# Reshaping a nanobody against a bacterial protein phosphatase

The starting design is a 126-residue nanobody (VHH) that sits on serine/threonine protein phosphatase 1 from the Rhizobium/Agrobacterium group. All structures and binding effects described here are computational predictions, not measurements.

Target: MSDSLARSREGSKAGRQPRPRVSMDIAEIPTYAIGDVHGRLDLLQKAEEAIVRDAEHLPGTKLIVMLGDYVDRGPQSAHVLSHLMDPAPEGFERICLAGNHEIVMLDYIDGWASYDDWMTMGAAELLRSYGLDPDHLPLVFRSGAQLDAFIRQSLPHTHIDFIRAMPIMLDTPDVVFVHAGIDPRVTLEEQADDDLAFIRQRFLESPLPLPKLIVHGHTPSDQPDVQPMRLNLDTRAFRSGKLSVARFWQGQVHLFST

Starting design: QVQLVESGGGLVQAGGSLRLSCAASGRTFSLSSMGWFRQAQGKEREFVATIFLSFDSTYYTNSVKGRFTISRDDATNTVYLQMNSLKPEDTAIYYCAADRRGIYPFPISASLVDYWGQGTQVTVSS

This is the structural model for those sequences.
């Protein structure tokens, strides 16, 4: 996509409602970030169990930061969303950041993305998790508009509202949590929601200094990618079985996985 | 169940102040957040402010930042909204809201609220 077309599409209907940006100080809050889940409820639950064990002797209420991409590809997208809408484990609170897969799902629902474009995201498995058959549904309807209307009606309104309400970024004095990364050429205040959820090489390959540690997912790697000023927790869990977790406490980062 | 009872609404001149209270009772230990929404005549219910009970973190809609302050008294399970520098556009029914899910901070959707109060009227005259 050319730069002009990308900015136009990024600023169009998908970006018209700015997402919340959260600011907190986590110096006194043991904090755990979890990478891209992609429908792997089994791995999410295992990661939560490991987090509860790791936090057993840590003080106060703890925080879980979900880095986005809860849906598509893996088998249990619907159950992952329902699980994240349930209370966090006892002694924890949870913040769920929007990933690009959540944003594209809304683009489809709102009429800005076609069914076929959405299916390139691995949304067939999302539909199956809601009891819909992506192989046969397109054959039942006379038009794409009828198909889209049926799918919209079939998705729980509370799941859609949950996704619409997700913040795009958690900003703290020393760390930023975000799905994709940031554009290093602009300030944190000037970041576009589209970059925060979709950026790749302009962030990953930039020689420019980053303002603080950026904890992200989105662009998968075989192991957590640990760099001086960025930490990538997307270890392609839906295929690898490795859902990566980072704990932030007392100035230290501790990595573990399922 | 959780019951929420608001008080403190009324009539005030522009530039004035009011303090709203919301007393929570019942199974309040299960709550993750409490906050306020408002509904002006002819408009949809909109988010105003919330407090995240585990951390005492607060979040405000942009139009009230710097003028409104949300706080709590955990001894009495009561949340307050101190409203200063009131404007005619702040006129609305104010609803206490509570949530068990810990889906903070996106109080922008009323559909995610678990419990509502009955509302208290705030009228700001010019």
């Amino acid at each position: 996509m050319s730069d002009s077309l990308a900015r136009s599409r990024e600023g169009s209907k998908a970006g018209r409602q700015p997402r919340p940006r959260v600011s907190m100080d986590i110096a006194e809050i043991p904090t755990y970030a979890i990478g891209d889940v992609h429908g792997r409820l089994d791995l999410l639950q295992k990661a939560e169990e490991a987090i509860v064990r790791d936090a057993e002797h840590l003080p106060g209420t703890k925080l879980i930061v979900m880095l986005g991409d809860y849906v598509d590809r893996g088998p249990q997208s619907a159950h992952v969303l329902s699980h994240l809408m349930d209370p966090a484990p006892e002694g924890f609170e949870r913040i769920c950041l929007a990933g690009n897969h959540e944003i594209v799902m809304l683009d489809y629902i709102d009429g800005w993305a076609s069914y076929d474009d959405w299916m390139t995201m691995g949304a067939a498995e999302l539909l199956r998790s809601y009891g819909l058959d992506p192989d046969h549904l397109p054959l039942v309807f006379r038009s794409g508009a009828q198909l889209d209307a049926f799918i919209r009606q079939s998705l729980p309104h509370t799941h859609i509202d949950f996704i619409r309400a997700m913040p795009i970024m958690l900003d703290t004095p020393d760390v930023v949590f975000v799905h994709a990364g940031i554009d290093p050429r602009v300030t944190l205040e000037e970041q576009a929601d589209d970059d925060l959820a979709f950026i790749r090489q302009r962030f990953l390959e930039s020689p420019l200094p980053l303002p603080k540690l950026i904890v992200h997912g989105h662009t998968p790697s075989d192991q957590p990618d640990v760099q001086p000023m960025r930490l990538n927790l997307d270890t392609r869990a839906f295929r690898s079985g490795k859902l990566s977790v980072a704990r932030f406490w007392q100035g230290q980062v501790h990595l573990f996985s399922t | 169940q959780v019951q929420l009872v608001e008080s403190g609404g009324g009539l005030v001149q522009a530039g004035g102040s009011l303090r709203l209270s919301c007393a929570a009772s019942g199974r309040t230990f299960s709550l993750s957040s409490m906050g306020w929404f408002r509904q002006a005549q002819g408009k949809e219910r909109e988010f105003v402010a919330t407090i995240f009970l585990s951390f005492d973190s607060t979040y405000y809609t942009n139009s009230v930042k710097g003028r409104f302050t949300i706080s709590r008294d955990d001894a009495t399970n009561t949340v307050y909204l101190q409203m200063n520098s009131l404007k005619p556009e702040d006129t609305a029914i104010y609803y206490c809201a509570a949530d068990r899910r810990g889906i903070y901070p996106f109080p922008i959707s009323a559909s995610l609220v678990d419990y509502w109060g009955q509302g208290t009227q705030v009228t700001v005259s010019s």

Numbering runs sequentially along each chain, without an antibody scheme. In CDR1, S32 hydrogen-bonds to target E93. In CDR2, S54 does the same, while F55 covers a patch around target M24 and L63. CDR3 reaches target V22 and P167 and lies against helical target residues M85, D161, F162 and A165.

Each variant makes replacements in the baseline, the best binder so far, and is compared with it.

## 1. R101->V

R101 in CDR3 rests against target M85. The predicted affinity conferred by R101->V trails that of the baseline. The variant has no reliable placement on the target, so its contacts are unknown. Valine may be too short to stand in for arginine's long side chain. R101 stays.

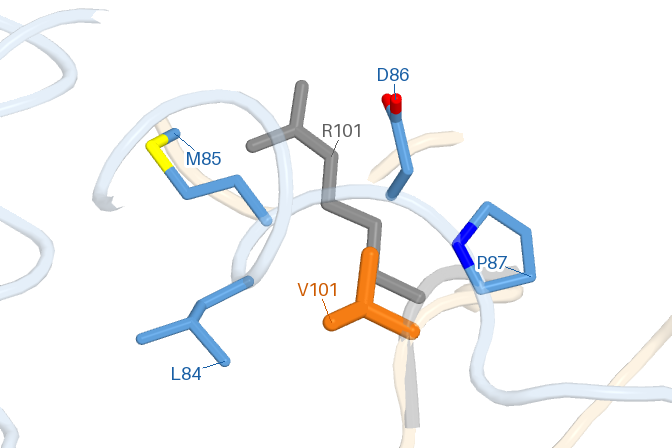
R101->V near target L84, M85, D86 and P87, with the old side chain gray, the new one orange and target residues blue. Here and below, any dashes link polar atoms that lie close in one sampled model; the discussion ignores those that don't recur across predictions.

## 2. S54->M + F55->V + L112->T

In CDR2, S54 touches target T61 and hydrogen-bonds to target E93, while F55 contacts target M24, I29, T61, L63 and E93. L112 in CDR3 meets target D161 and F162.

The predicted affinity declines from the baseline, and no dependable pose emerges. Losing a hydroxyl and shrinking two hydrophobic side chains could each contribute. None is kept.

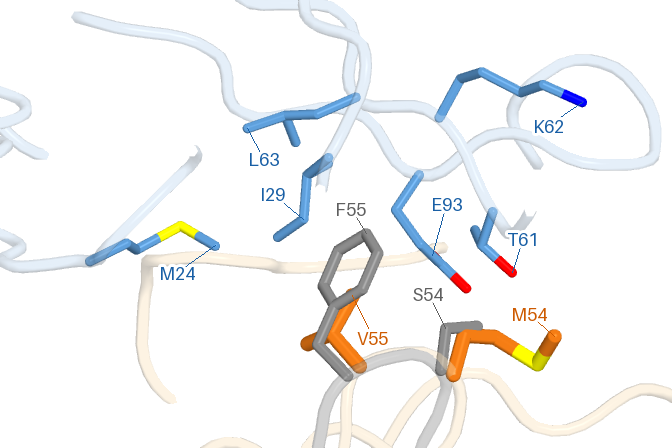
F55->V and S54->M, laid onto the baseline pose, near target M24, I29, T61, L63 and E93.

## 3. S32->N + I108->F + L112->A

S32 hydrogen-bonds to target E93. In CDR3, I108 touches target A165, and L112 lies on target D161 and F162.

On this prediction, the replacements would make binding weaker. The placement is uncertain. Alanine may leave target F162 poorly covered, or either larger residue may crowd the interface. The baseline stands.

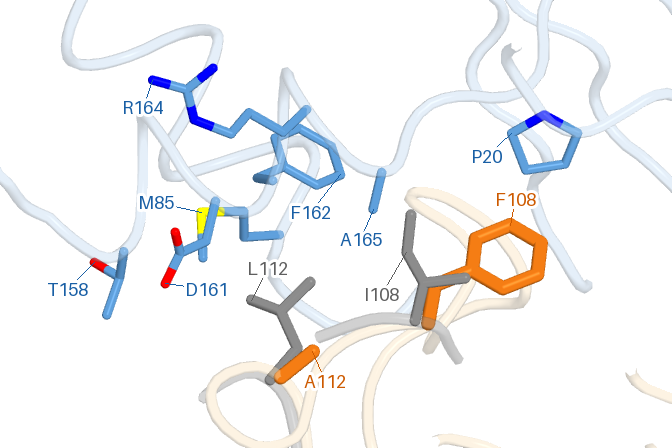
I108->F and L112->A, laid onto the baseline pose, near target P20, D161, F162 and A165.

## 4. F52->E + R101->S + L112->E

F52 in CDR2 has no consistent target contact, R101 touches target M85, and L112 touches target D161 and F162.

When you put these replacements into the binder, predicted affinity falls, and the model finds no convincing pose. Glutamate beside target D161 could be repelled, although this variant cannot isolate that effect. All three are dropped.

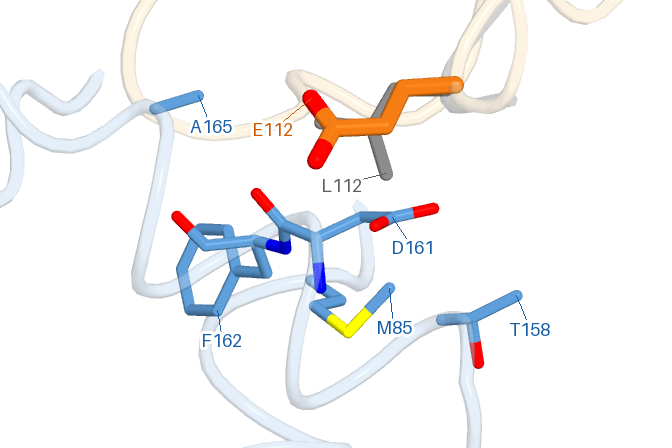
L112->E, laid onto the baseline pose, near target M85, T158, D161, F162 and A165.

## 5. F106->V

F106 in CDR3 leans on target F162 and A165. With F106->V, predicted binding is up against the baseline. Valine makes no consistent target contact here, so contacts do not explain the gain. Perhaps the smaller side chain lets the loop settle more comfortably. V106 joins the baseline.

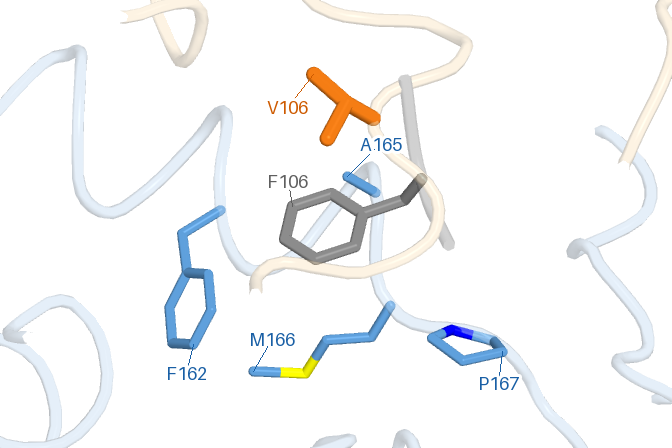
F106->V near target F162, A165, M166 and P167.

## 6. Y104->D

Y104 in CDR3 lies against target V22. The predicted affinity conferred by Y104->D trails that of the baseline by a wide margin, and the variant cannot be placed reliably. A short, charged side chain probably suits this hydrophobic surface poorly, since burying charge costs favorable interactions with water. Y104 stays.

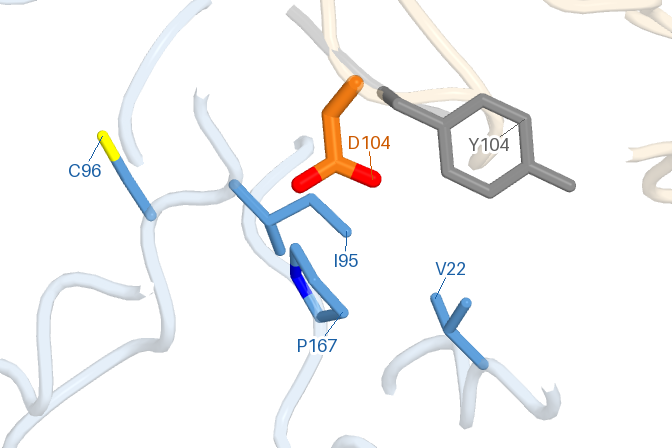
Y104->D near target V22, I95, C96 and P167.

## 7. F52->L

In the current baseline, F52 touches target E93. F52->L brings a predicted decline in affinity. Leucine holds no consistent contact with the target, which suggests that the ring's reach or flat shape is useful here. F52 stays.

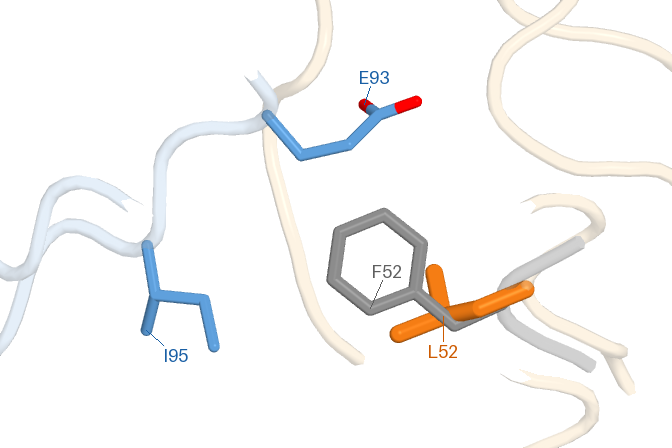
F52->L near target E93 and I95.

## 8. S57->L + G102->L + I108->L

S57 in CDR2 grazes target M24, and G102 in CDR3 brushes target E93 and R94. I108 now has no lasting target contact.

On this prediction, the replacements would make binding much stronger. L57 settles against target M24, L102 meets target I95, and L108 just reaches target A165. Binder Y59 gains a hydrogen bond to the backbone of target S23, while binder R100 and Y104 gain contacts with target P87 and P167, respectively. Binder F52, Y59 and I103 lose their contacts with target E93, P20 and F162, respectively.

Added hydrophobic contact along the target's strands is a plausible cause, though no single leucine can be credited. All three enter the baseline.

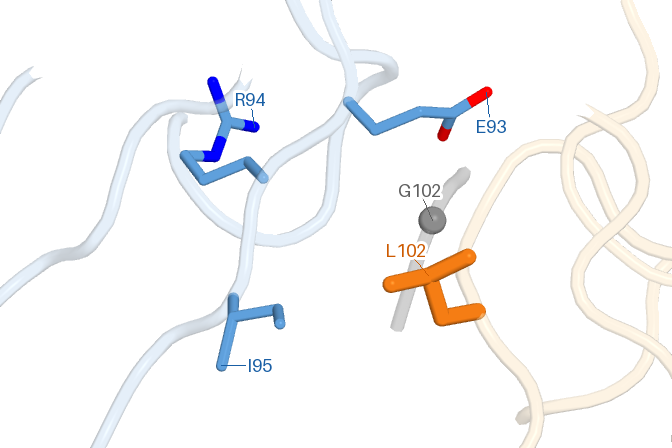
G102->L near target E93, R94 and I95.

## 9. L53->R + L102->G + I103->T

L102 touches target I95, whereas L53 in CDR2 and I103 in CDR3 make no regular target contact.

When you put these replacements into the binder, predicted affinity falls sharply. The pose shifts: T103 meets target R94, G102 only skims target E93 and R94, and R53 finds no partner. Binder Y59 loses its hydrogen bond to target S23, and binder R100 and V106 leave target P87 and A165. This variant alone cannot show which replacement is responsible. None is kept.

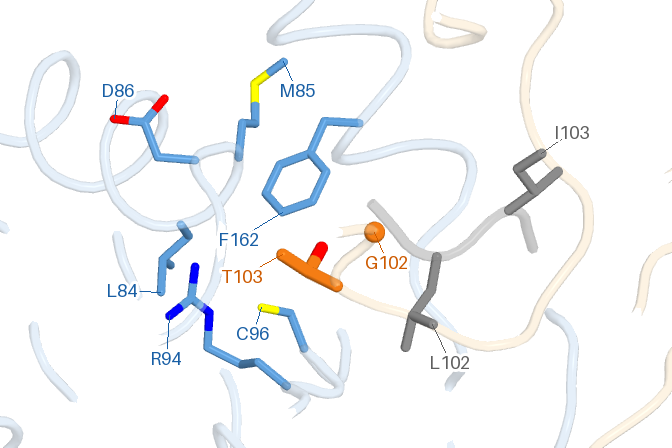
I103->T and L102->G, with the old binder laid onto the new pose, near target L84, M85, R94, C96 and F162.

## 10. L53->R

Here L53, which has no regular target contact, changes alone. With L53->R, predicted binding is far down against the baseline. Arginine also makes no lasting contact, so the interface offers no direct explanation; leucine may support the shape of CDR2. This replacement could account for the previous variant's loss, leaving its two companions unjudged. L53 stays.

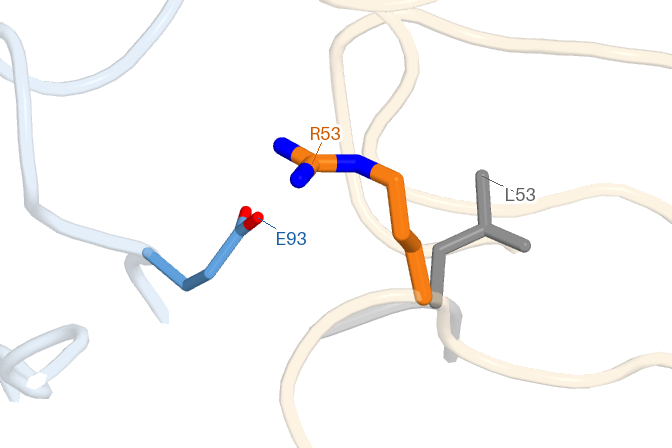
L53->R near target E93.

## 11. Y104->V

Y104 now contacts target V22 and P167. The predicted affinity conferred by Y104->V trails that of the baseline. Valine keeps target P167 but trades V22 for P20, while binder Y59 picks up target V22 and binder L102 picks up target E93. Together with the aspartate result, this suggests that the site prefers a large ring to a small side chain. Y104 stays.

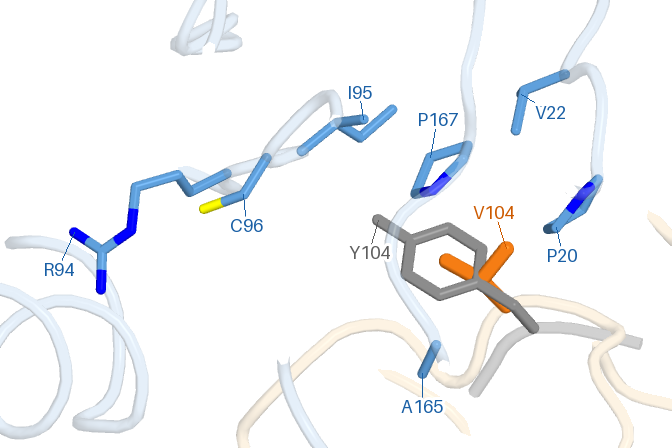
Y104->V near target P20, V22, I95 and P167.

## 12. R101->F

R101 rests on target M85 and now also hydrogen-bonds to its backbone. R101->F brings a steep predicted decline from the baseline, with no trustworthy pose. Like valine, phenylalanine has no side-chain hydrogen-bond donor, so the position probably needs arginine's combination of reach and polarity. R101 stays.

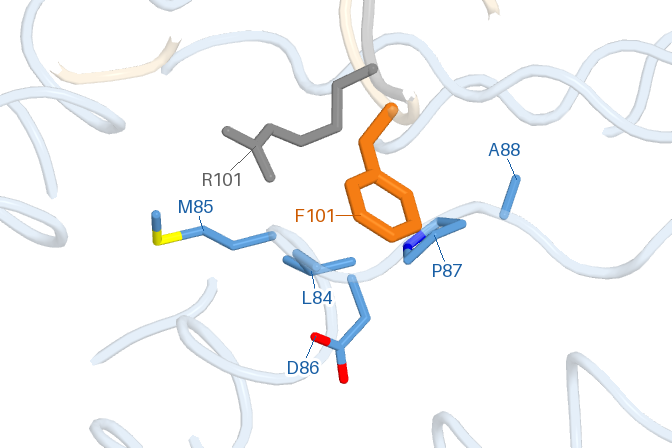
R101->F, laid onto the baseline pose, near target L84, M85, D86, P87 and A88.

## 13. F55->I + L57->Y + R100->K

F55 covers target M24, I29, T61, L63 and E93. L57 touches target M24, and R100 in CDR3 touches target P87.

On this prediction, the replacements would make binding much weaker. I55 loses target T61 and L63, Y57 spreads over target V22, S23 and M24, and K100 keeps target P87. Binder L102 gains target E93, but binder Y59 loses its hydrogen bond to target S23. Poorer filling of the F55 patch is one possible cause, and tyrosine's wider footprint does not rescue the combination. The baseline stands.

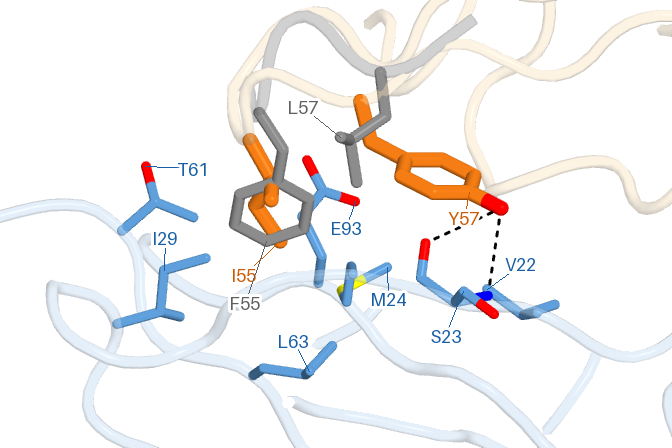
F55->I and L57->Y near target V22, S23, M24, I29, T61, L63 and E93.

## 14. S54->W

S54 sits against target T61 and E93, hydrogen-bonding to the latter. When you put S54->W into the binder, predicted affinity falls steeply, and the placement becomes uncertain. Tryptophan, like the earlier methionine, removes the hydroxyl and adds bulk where there is probably little room. S54 stays.

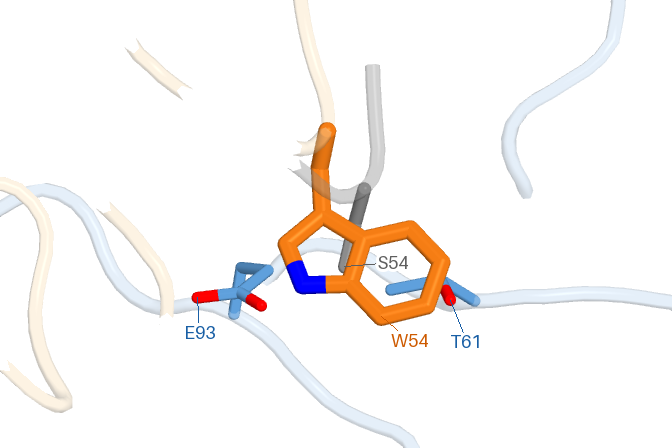
S54->W near target T61 and E93.

## 15. F55->L + Y59->W + L102->A

F55 fills its patch around target M24 and L63, Y59 in CDR2 hydrogen-bonds to the backbone of target S23, and L102 touches target I95.

With these replacements, predicted binding is far down, and no reliable pose is found. Every variant lacking F55 has lost ground, which hints that its ring matters, but each carried other replacements too. None is kept.

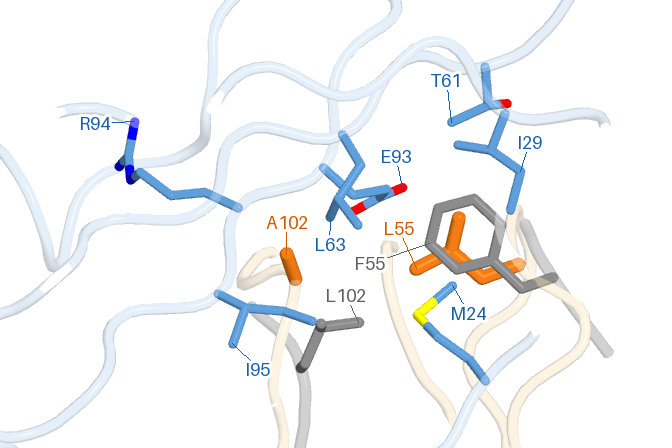
F55->L and L102->A near target M24, I29, T61, L63, E93, R94 and I95.

## 16. L102->G + I103->T + Y104->F

L102 touches target I95, I103 has no consistent target contact, and Y104 lies on target V22 and P167.

The predicted affinity conferred by these replacements exceeds that of the baseline. The pose shifts, and CDR3 pairs with a target strand through backbone-to-backbone hydrogen bonds: G102 with target R94, and F104 with target R94 and C96. Binder R101 forms another with target A88. T103 hydrogen-bonds to target R94 and touches target F162, while F104 nestles among target P20, V22, I95 and P167.

Binder Y59 exchanges its hydrogen bond to target S23 for contact with target P20, and binder P105 gains target F162. Binder S32 loses its hydrogen bond to target E93, and binder S54 loses its close packing there.

Glycine's flexibility and a ring without a hydroxyl may let the loop lie closer, though the credit belongs to the set. The result also supports L53->R as the likely liability in variant 9. All three enter the baseline.

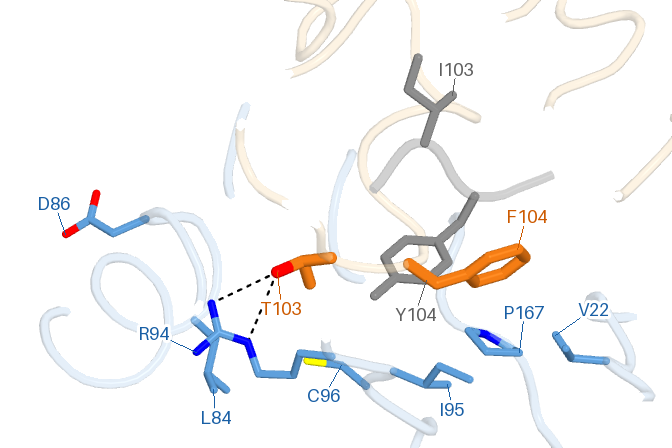
Y104->F and I103->T, with the old binder laid onto the new pose, near target V22, R94, I95, C96 and P167.

## 17. P105->L

P105 in CDR3 sits among target F162, A165, M166 and P167. P105->L brings a large predicted decline from the baseline. Leucine keeps only target F162 and A165. Binder F104 loses target P167 and its backbone bond to target C96, binder V106 moves from target F162 to P20, and binder S54 regains packing with target E93. Proline's rigid ring probably holds the loop in its strand-pairing shape. P105 stays.

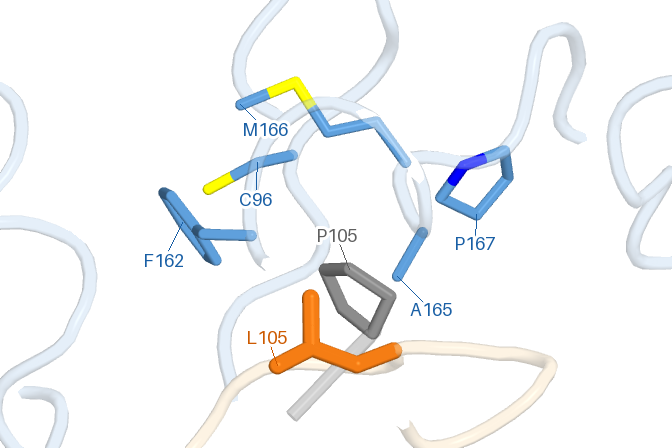
P105->L near target C96, F162, A165, M166 and P167.

## The resulting design

The best design overall is variant 16. It carries S57->L + I103->T + Y104->F + F106->V + I108->L, with position 102 back at glycine. Its predicted binding is far stronger than that of the starting design, and its interface is modelled with confidence.

Final design: QVQLVESGGGLVQAGGSLRLSCAASGRTFSLSSMGWFRQAQGKEREFVATIFLSFDLTYYTNSVKGRFTISRDDATNTVYLQMNSLKPEDTAIYYCAADRRGTFPVPLSASLVDYWGQGTQVTVSS

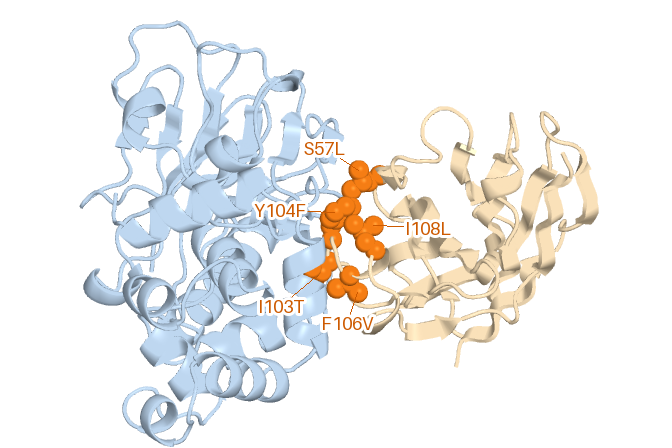
The whole final complex, with the target pale blue, the binder pale orange and side chains that differ from the start as orange spheres.

## What this target wants

The predictions favor a CDR3 that pairs its backbone with target R94 and C96. In the best design, this stretch has flexible G102, hydrogen-bonding T103, aromatic F104 and rigid P105. Before it, long, polar R101 bonds to the backbone of target M85 and A88. After it, valine is preferred to phenylalanine at 106. Binder L108 meets target P20, S111 hydrogen-bonds to target D161, and hydrophobic L112 covers target T158 and F162.

In CDR2, the predictions favor aromatic F52 and small, polar S54 beside target E93, with L53 retained despite its lack of contact. F55 fills the patch around target M24 and L63, and L57 covers target V22 and M24. The evidence for binder positions 55, 57, 102, 103, 108 and 112 comes only from combined replacements.

The predictions argue against arginine at binder position 53, bulk at 54, hydrophobic substitutes at 101, small or charged residues at 104, and leucine in place of proline at 105.